# Mutations in a nanobody modelled against an HNH endonuclease

A proline, sitting in a loop just beyond a short strand, is the most distinctive residue of the site studied here. It belongs to the target, an HNH endonuclease from Pseudomonadota, possibly represented by just one domain. The binder was a 120-residue nanobody (VHH). All structures and binding outcomes below were predicted by computation, and none came from an experiment.

Target sequence: MLRASHAKPWAECANDAERLDAFNGFLLVANLDALFDRFLISFDDTGHLMTSPRLSAGDLQGLGIQPGMRLRWLAREHLHYLQWHRERFLLAS

Starting nanobody: QVQLQESGGGLVQAGGSLRLSCAASGSTFNINDMGWYRQAPGKQRELLASITSGGSTYYADSVKDRFTISRDNAKNTVYLQINSLKPEDTAVYYCNSYKREGGVVIDNYWGQGTQVTVSS

A model of the two together, with the target as the first chain:
């Protein structure tokens, strides 16, 4: 099991990351966790997957990523953490 | 298919400026979003600036005061004006063209890159 890791200042939100992982099964998908930490993927306010152009078509196919994939559920307390992450993801994309 | 060719890199002294160009060939430039990235040795490729097909622009905080992205749809070309260059700007600069379907990137093309070297 891999915990979510992150760029600065993700460390301030470690409890939120653990809650997100526990509630959504993030820890069971190590490849997505590593991509999220490196801002290669993120999620919108409804939990739908977003990807970076730094992921190739082959990367997406190898990971089984398709449009419309989403988190199984999203708690209200996760939204501000996701907003922080998505802003950095979009700038890093 | 789309092919991207960067040009305009080179050796420049700190404080100088360069204008990078990315010429796109193929059928989809006018409908794609375009971006400029850079990669220094041993580091991950980072987004510097992007411009949508409609002309909206986005900049990384580290460069927003010094870099300007623009596009010329008649010439199928995107530009990056890079000013007040510092040695830490030394990297290979890459042009990128993509669409998104929902949040997922499709039609993702990269150029071969152009080297920018900033001497102190």
């Amino acid at each position: 099991m891999l915990r979510a890791s992150h760029a600065k200042p993700w460390a301030e939100c470690a409890n939120d990351a653990e809650r997100l992982d526990a509630f959504n099964g993030f820890l069971l998908v190590a490849n997505l966790d590593a991509l999220f930490d490196r801002f290669l993927i993120s999620f919108d306010d409804t939990g739908h997957l977003m990807t970076s152009p730094r992921l190739s078509a082959g990367d997406l196919q190898g990971l089984g990523i398709q449009p419309g994939m989403r988190l199984r559920w999203l708690a209200r307390e996760h939204l501000h953490y996701l907003q922080w992450h998505r802003e950095r993801f979009l700038l890093a994309s | 298919q789309v092919q991207l060719q960067e040009s305009g890199g080179g050796l420049v002294q700190a404080g100088g400026s360069l204008r990078l160009s990315c010429a796109a060939s193929g059928s989809t430039f006018n409908i794609n979003d375009m971006g400029w990235y850079r990669q220094a040795p041993g580091k991950q490729r980072e987004l510097l600036a992007s411009i949508t097909s409609g002309g909206s622009t986005y900049y990384a905080d580290s460069v927003k005061d010094r870099f300007t992205i623009s596009r010329d749809n008649a010439k199928n070309t995107v530009y990056l004006q890079i000013n007040s260059l510092k040695p830490e700007d030394t990297a290979v600069y890459y042009c990128n063209s993509y669409k998104r379907e929902g949040g997922v990137v499709i039609d993702n093309y990269w150029g071969q890159g152009t080297q920018v070297t900033v001497s102190s």

Residues are numbered sequentially along each chain, without an antibody numbering scheme. In the starting model, the binder's Tyr98, Val105, Asn108 and Trp110 gathered around that proline, the target's Pro53. The binder's CDR3 loop also formed hydrogen bonds with the target's strand at Thr51, while framework residues Tyr37 and Leu47 met the target's terminal Ser93. Each mutant was made from, and compared with, the best design at that point, called the incumbent.

## Tyr98→Phe/Gly103→Ser

This pair of CDR3 mutations was computed to be strongly unfavorable. Tyr98 had rested against the target's Pro53, and Gly103 had shared a backbone hydrogen bond with the target's Thr51. The mutant could not be placed reliably. Serine may have restricted a backbone that needed glycine's freedom, but the loss of the tyrosine hydroxyl was not tested separately.

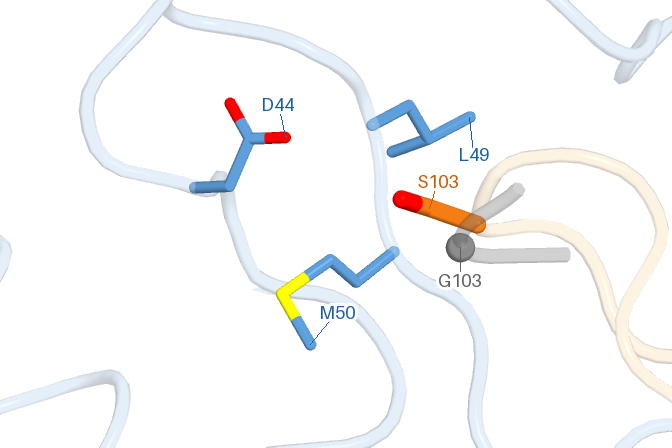
Gly103→Ser near the target's Asp44, Leu49 and Met50, with the old side chain gray, the new one orange and target residues blue. Each close-up shows one of several predicted models, with close polar atoms joined by dashes; the discussion ignores those that don't recur across predictions.

## Val105→Leu/Asn108→Met

Computation found these CDR3 mutations highly unfavorable. Both original residues had touched the target's Pro53. Val105 had also bonded through its backbone to the target's Thr51, and Asn108 to the target backbone at Pro53 and Leu55. No dependable pose remained. Methionine cannot reproduce an amide's hydrogen bonds, although leucine's different shape may also have mattered.

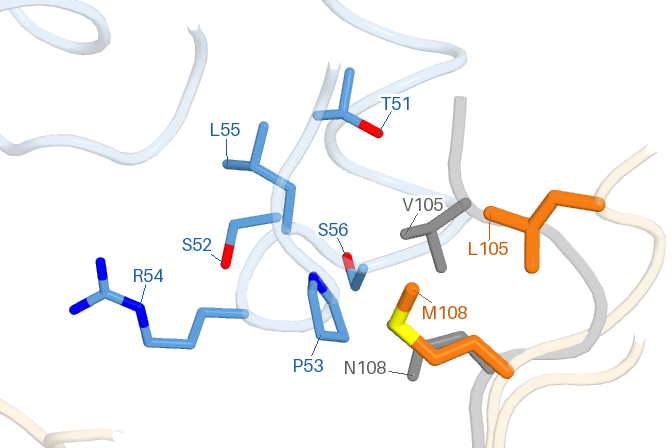
Val105→Leu/Asn108→Met, overlaid on the earlier pose, beside target residues Thr51 to Ser56.

## Tyr98→Asn/Asp107→Glu

The combination was computed to be favorable and became the incumbent. In CDR3, Asn98 kept the contact that tyrosine had made with the target's Pro53, so an aromatic ring was evidently not required there. Neither aspartate nor glutamate at 107 engaged the target consistently. These contacts did not explain the gain, and neither mutation could be credited alone. Both were carried forward.

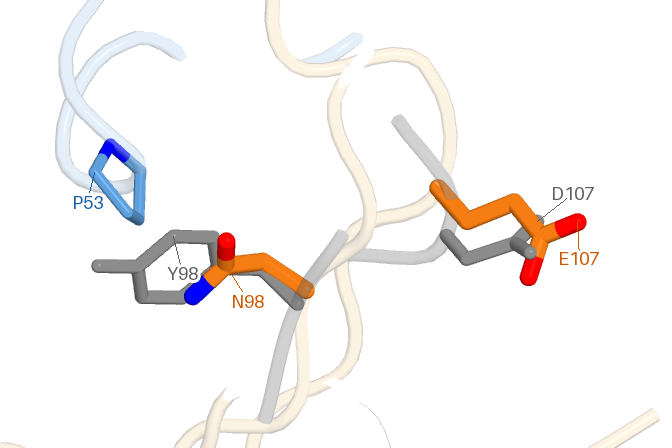
Tyr98→Asn/Asp107→Glu with the target's Pro53.

## Glu101→Gln

This CDR3 mutation was computed to be essentially neutral and was not kept. Glutamine lay against the target's Pro67, as glutamate had. The two are similar in size, suggesting that the contact depended little on the negative charge.

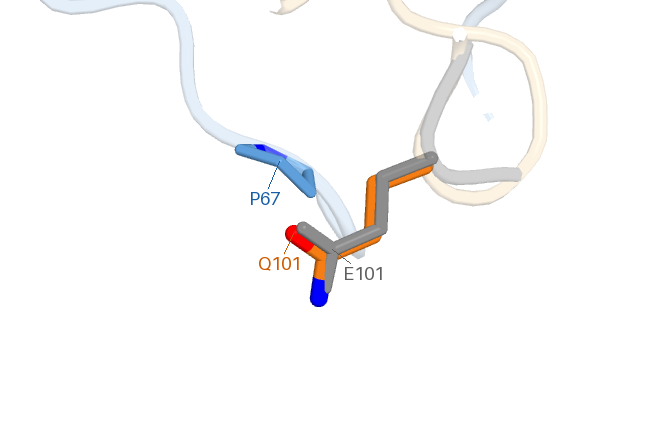
Glu101→Gln beside the target's Pro67.

## Asn108→Phe

Phenylalanine at this CDR3 position was computed to be markedly unfavorable. In the incumbent, Asn108 touched the target's Pro53 and hydrogen-bonded to its backbone, whereas the mutant had no well-defined binding mode. A ring can stack on proline, but this one probably could not make up for the missing amide or fit in its place.

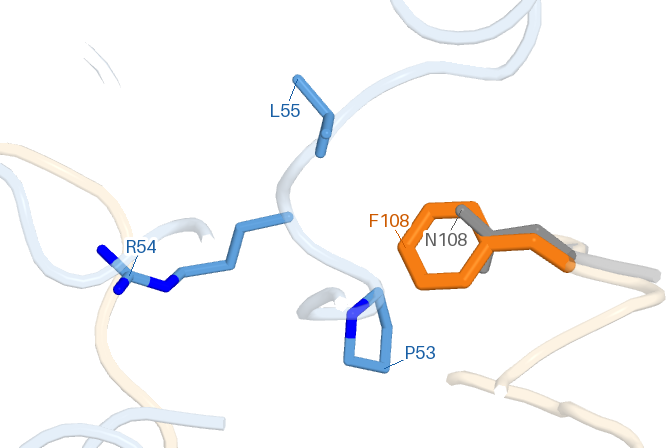
Asn108→Phe, overlaid on the earlier pose, near the target's Pro53, Arg54 and Leu55.

## Arg100→Gly/Asn108→Asp

Together, these CDR3 mutations were computed to be very unfavorable. Arg100 and Asn108 had hydrogen-bonded to the target backbone at Thr51 and Pro53, respectively. The mutant adopted a different pose, with Asp108 forming a salt bridge to the target's Arg70 and Gly100 grazing its Arg72. Neither new side chain can donate a hydrogen bond, which may have released the original arrangement. The salt bridge apparently did not compensate.

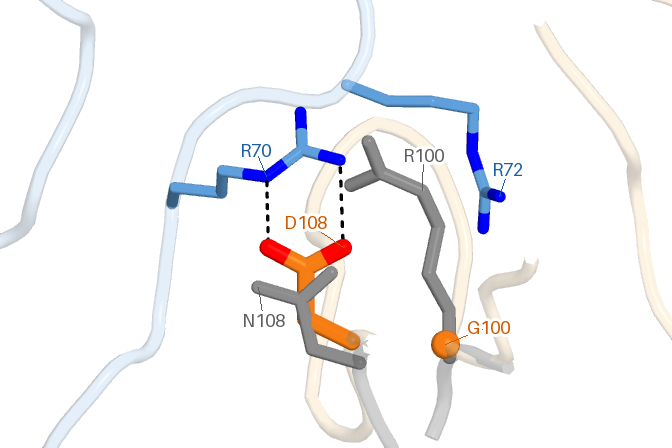
Arg100→Gly/Asn108→Asp with the target's Arg70 and Arg72, the earlier binder overlaid on the mutant's pose.

## Ile106→Phe

The computed effect of this CDR3 mutation was unfavorable. Ile106 had only brushed the target's Pro67, and phenylalanine made no lasting contact. So faint a contact hardly explained the decline, and the branched isoleucine may instead have helped to shape the loop.

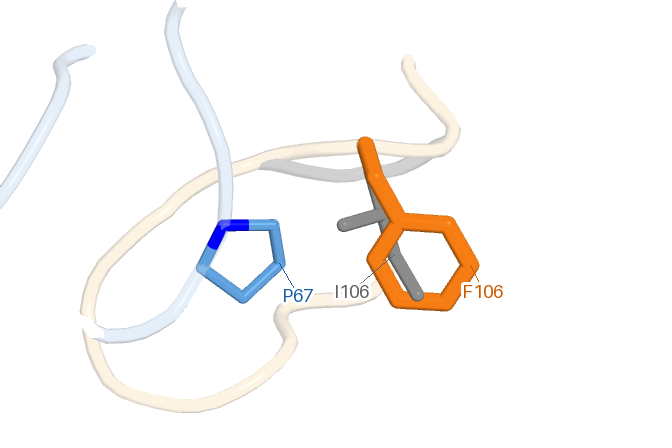
Ile106→Phe and the target's Pro67.

## Asn98→Asp/Val104→Phe

A large unfavorable change was computed for this CDR3 pair. Asn98 had adjoined the target's Pro53, while Val104 had nestled among the target's Leu49, Thr51 and Pro67. The mutant's placement was uncertain. Either a charge beside the proline or a bulky ring in valine's space could have been responsible.

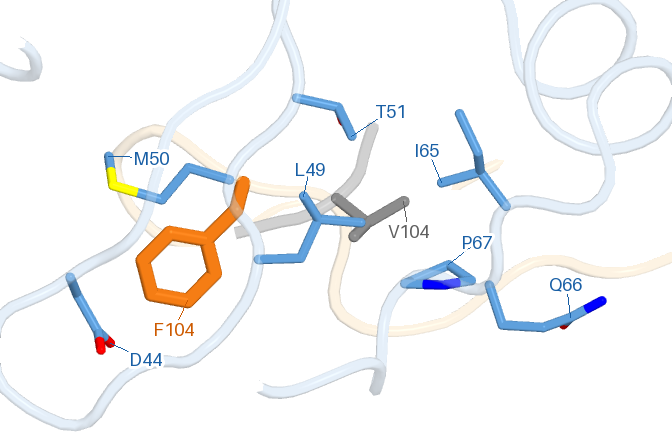
Val104→Phe among target residues including Leu49, Thr51, Ile65 and Pro67.

## Gly103→Phe

On its own, this CDR3 mutation was computed to be severely unfavorable. Glycine had paired backbone to backbone with the target's Thr51, and phenylalanine left no credible pose. As with the earlier serine, a side chain here may have obstructed the close approach or the backbone angles that the pairing required.

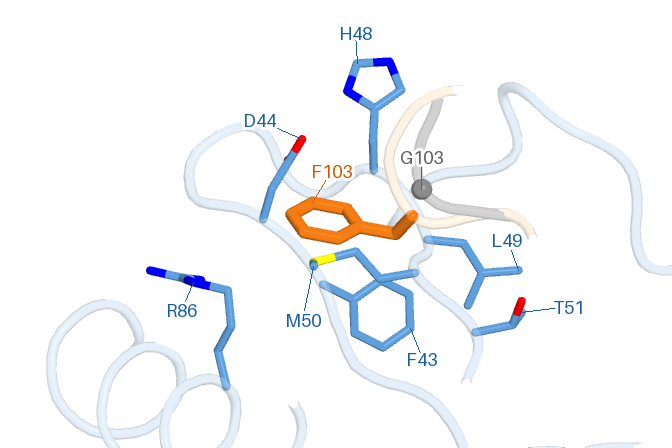
Gly103→Phe, overlaid on the earlier pose, near target residues including Asp44, Leu49, Met50 and Thr51.

## Asn96→Gln

Lengthening this side chain at the base of CDR3 was computed to be strongly unfavorable. Asn96 had made only marginal contact with the target's Pro53, yet the mutant could not be docked with confidence. The contacts offered little explanation, though a longer residue might have disturbed the foot of the loop.

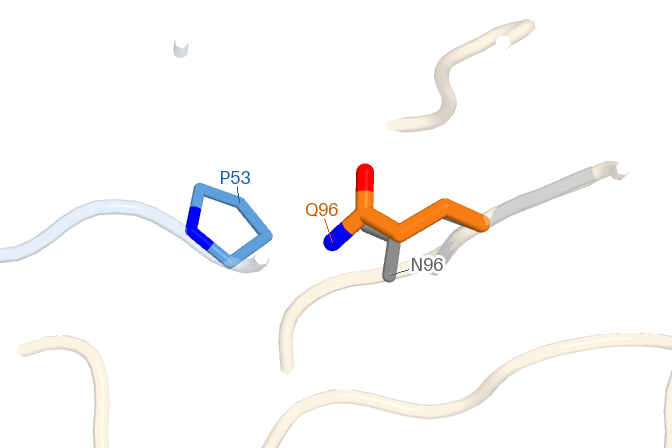
Asn96→Gln, overlaid on the earlier pose, with the target's Pro53.

## Val104→Leu

Leucine at this CDR3 position was computed to be highly unfavorable. Valine's contacts with the target's Leu49, Thr51 and Pro67 gave way to an unresolved pose. Since leucine is also hydrophobic, size or shape was the likelier cause: valine is shorter, and its branching at the β-carbon suits an extended backbone.

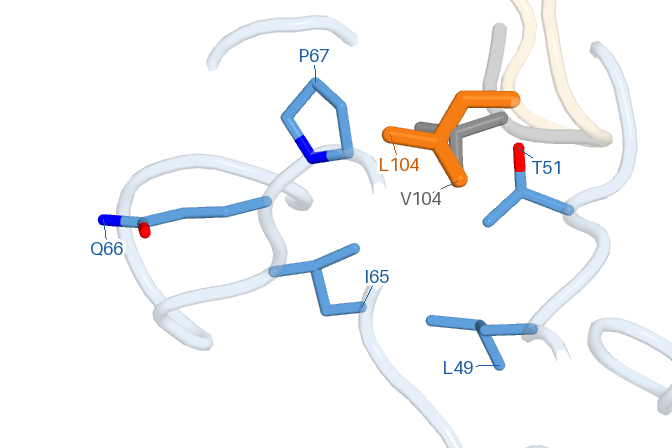
Val104→Leu near the target's Leu49, Thr51, Ile65 and Pro67.

## Arg100→Lys/Val105→Ile

These two CDR3 mutations were computed to be very unfavorable. Both original residues had hydrogen-bonded to the target's Thr51, and Val105 had also leaned on its Pro53. No reliable complex emerged. Lysine keeps the charge but lacks arginine's reach and hydrogen-bond geometry, while isoleucine adds bulk. Either difference might have been enough.

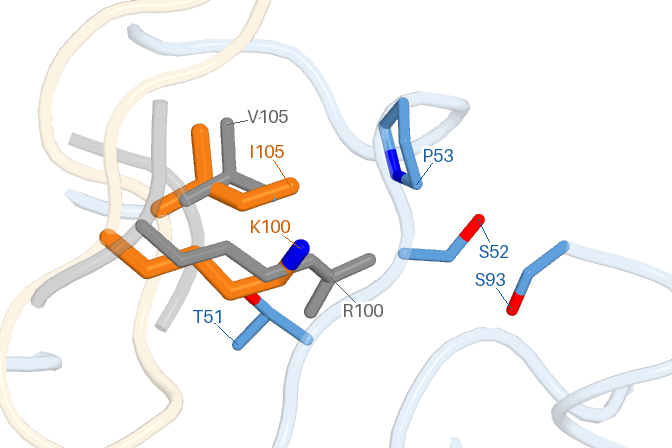
Arg100→Lys/Val105→Ile with the target's Thr51, Ser52, Pro53 and Ser93.

## Ile106→Tyr

Tyrosine here in CDR3 was computed to be unfavorable. Like phenylalanine, it lost isoleucine's light touch on the target's Pro67 and found no stable partner. The shared result suggested that an aromatic ring suited the loop less well, with or without a hydroxyl.

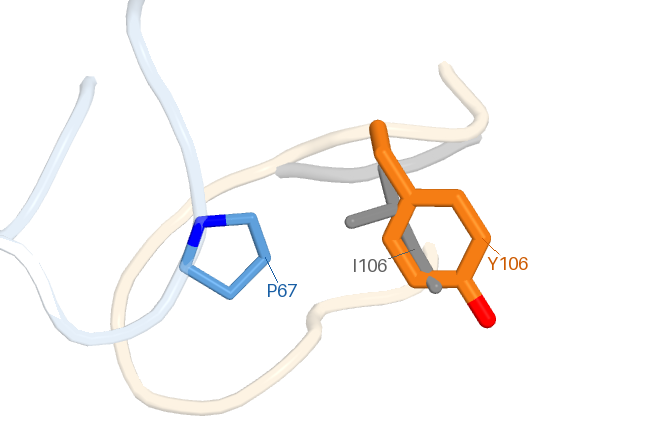
Ile106→Tyr and the target's Pro67.

## Val104→Tyr/Val105→Ile

Replacing both CDR3 valines was computed to be markedly unfavorable. Between them they had covered the target's Leu49, Thr51, Pro53 and Pro67, but the mutant settled into no trustworthy pose. Crowding at 104 would agree with the leucine result, although isoleucine's contribution could not be separated.

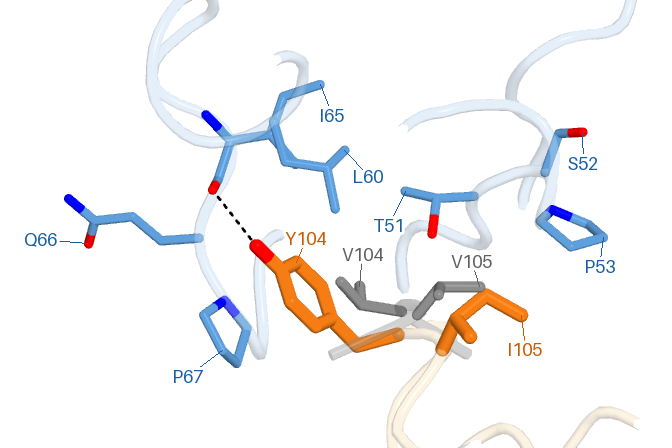
Val104→Tyr/Val105→Ile near target residues including Thr51, Pro53, Ile65 and Pro67.

## Arg100→Leu/Gly103→Phe

This CDR3 double mutant was computed to be severely unfavorable. Both positions had hydrogen-bonded to the backbone of the target's Thr51, and the mutant's orientation was left undetermined. Leucine's side chain cannot form such a bond, but Gly103→Phe had already caused a large decline alone, so little was learned about position 100.

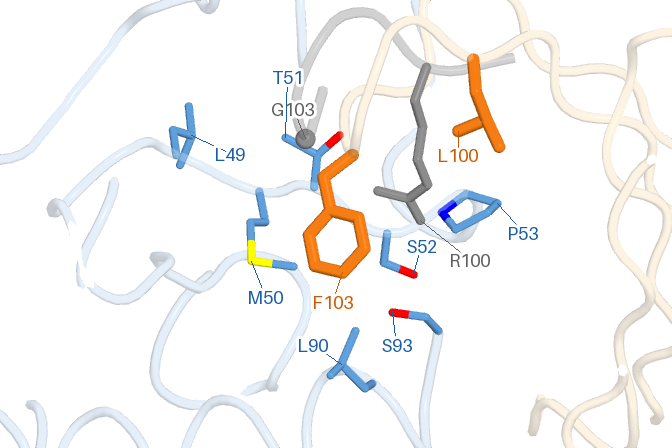
Arg100→Leu/Gly103→Phe, overlaid on the earlier pose, near target residues including Leu49, Thr51 and Pro53.

## Asn96→Arg/Val105→Tyr

The computed outcome for this CDR3 pair was strongly unfavorable. Asn96 had skimmed the target's Pro53, while Val105 had pressed against it and bonded to the target's Thr51. No convincing pose was found. Both replacements were much larger and may have crowded the proline, though neither was tested alone.

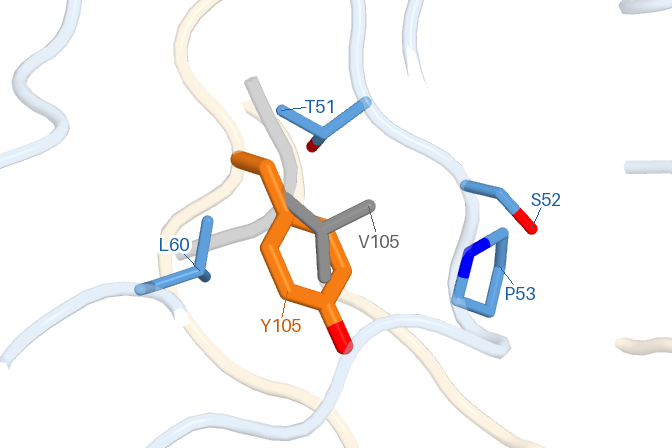
Val105→Tyr, overlaid on the earlier pose, with the target's Thr51, Ser52, Pro53 and Leu60.

## Tyr58→Arg

This CDR2 mutation was computed to be favorable, and the mutant became the incumbent. Tyr58 had made no persistent contact, whereas arginine lay against Leu90 in the target's C-terminal helix. Leucine offers no partner for a charge, so the gain plausibly came from arginine's long, flexible side chain reaching a nonpolar surface.

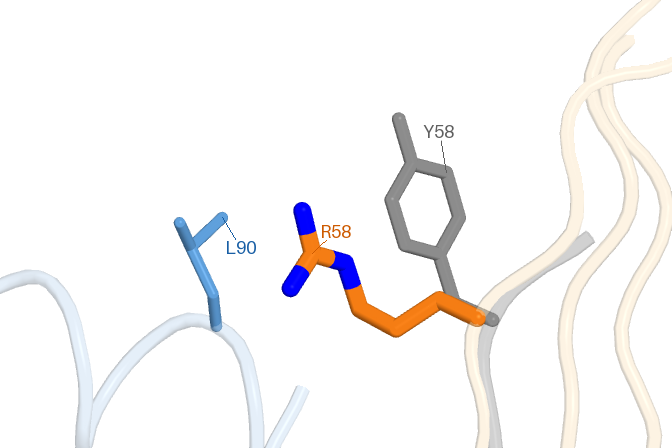
Tyr58→Arg beside the target's Leu90.

## Tyr58→Arg/Tyr98→Asn/Asp107→Glu

The best design overall carried these three mutations. Its predicted binding was far more favorable than that of the starting nanobody, although the modelled interface was only moderately confident.

Final nanobody: QVQLQESGGGLVQAGGSLRLSCAASGSTFNINDMGWYRQAPGKQRELLASITSGGSTRYADSVKDRFTISRDNAKNTVYLQINSLKPEDTAVYYCNSNKREGGVVIENYWGQGTQVTVSS

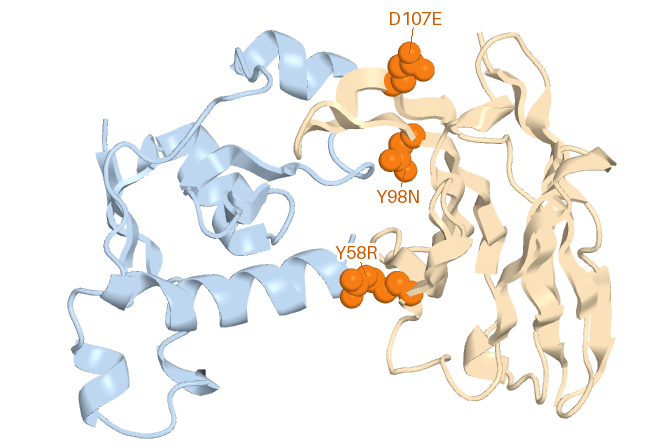
The final complex, with the target pale blue, the binder pale orange and side chains that differ from the start shown as orange spheres.

## What the predictions favored at this site

The predictions favored a CDR3 fitted closely to the target's Thr51 and Pro53. In the binder, Arg100, Gly103 and Val105 supplied the hydrogen bonds to Thr51. Position 103 appeared to need glycine, and position 104 a compact valine against the target's Leu49, Thr51 and Pro67. Around the proline, the models favored the binder's Asn96, Val105 and a hydrogen-bond-donating Asn108, supported by Asn98 and Trp110. Arg100 and Val105 were changed only in pairs, so the case for each was less direct.

There was more latitude elsewhere in the binder. Position 101 accepted glutamate or glutamine, and Asn98 with Glu107 was preferred to the original pair. Arg58 extended the interface to the target's Leu90, while the unmutated Tyr37 and Leu47 met the target's Ser93, with Tyr37 also reaching its Arg54.

The predictions argued against adding bulk at binder positions 96 and 103 to 105, placing aromatic rings at 106 or 108, and removing the hydrogen-bond donors at 100 and 108. Within this closely fitted loop, even chemically conservative mutations could carry a large predicted cost.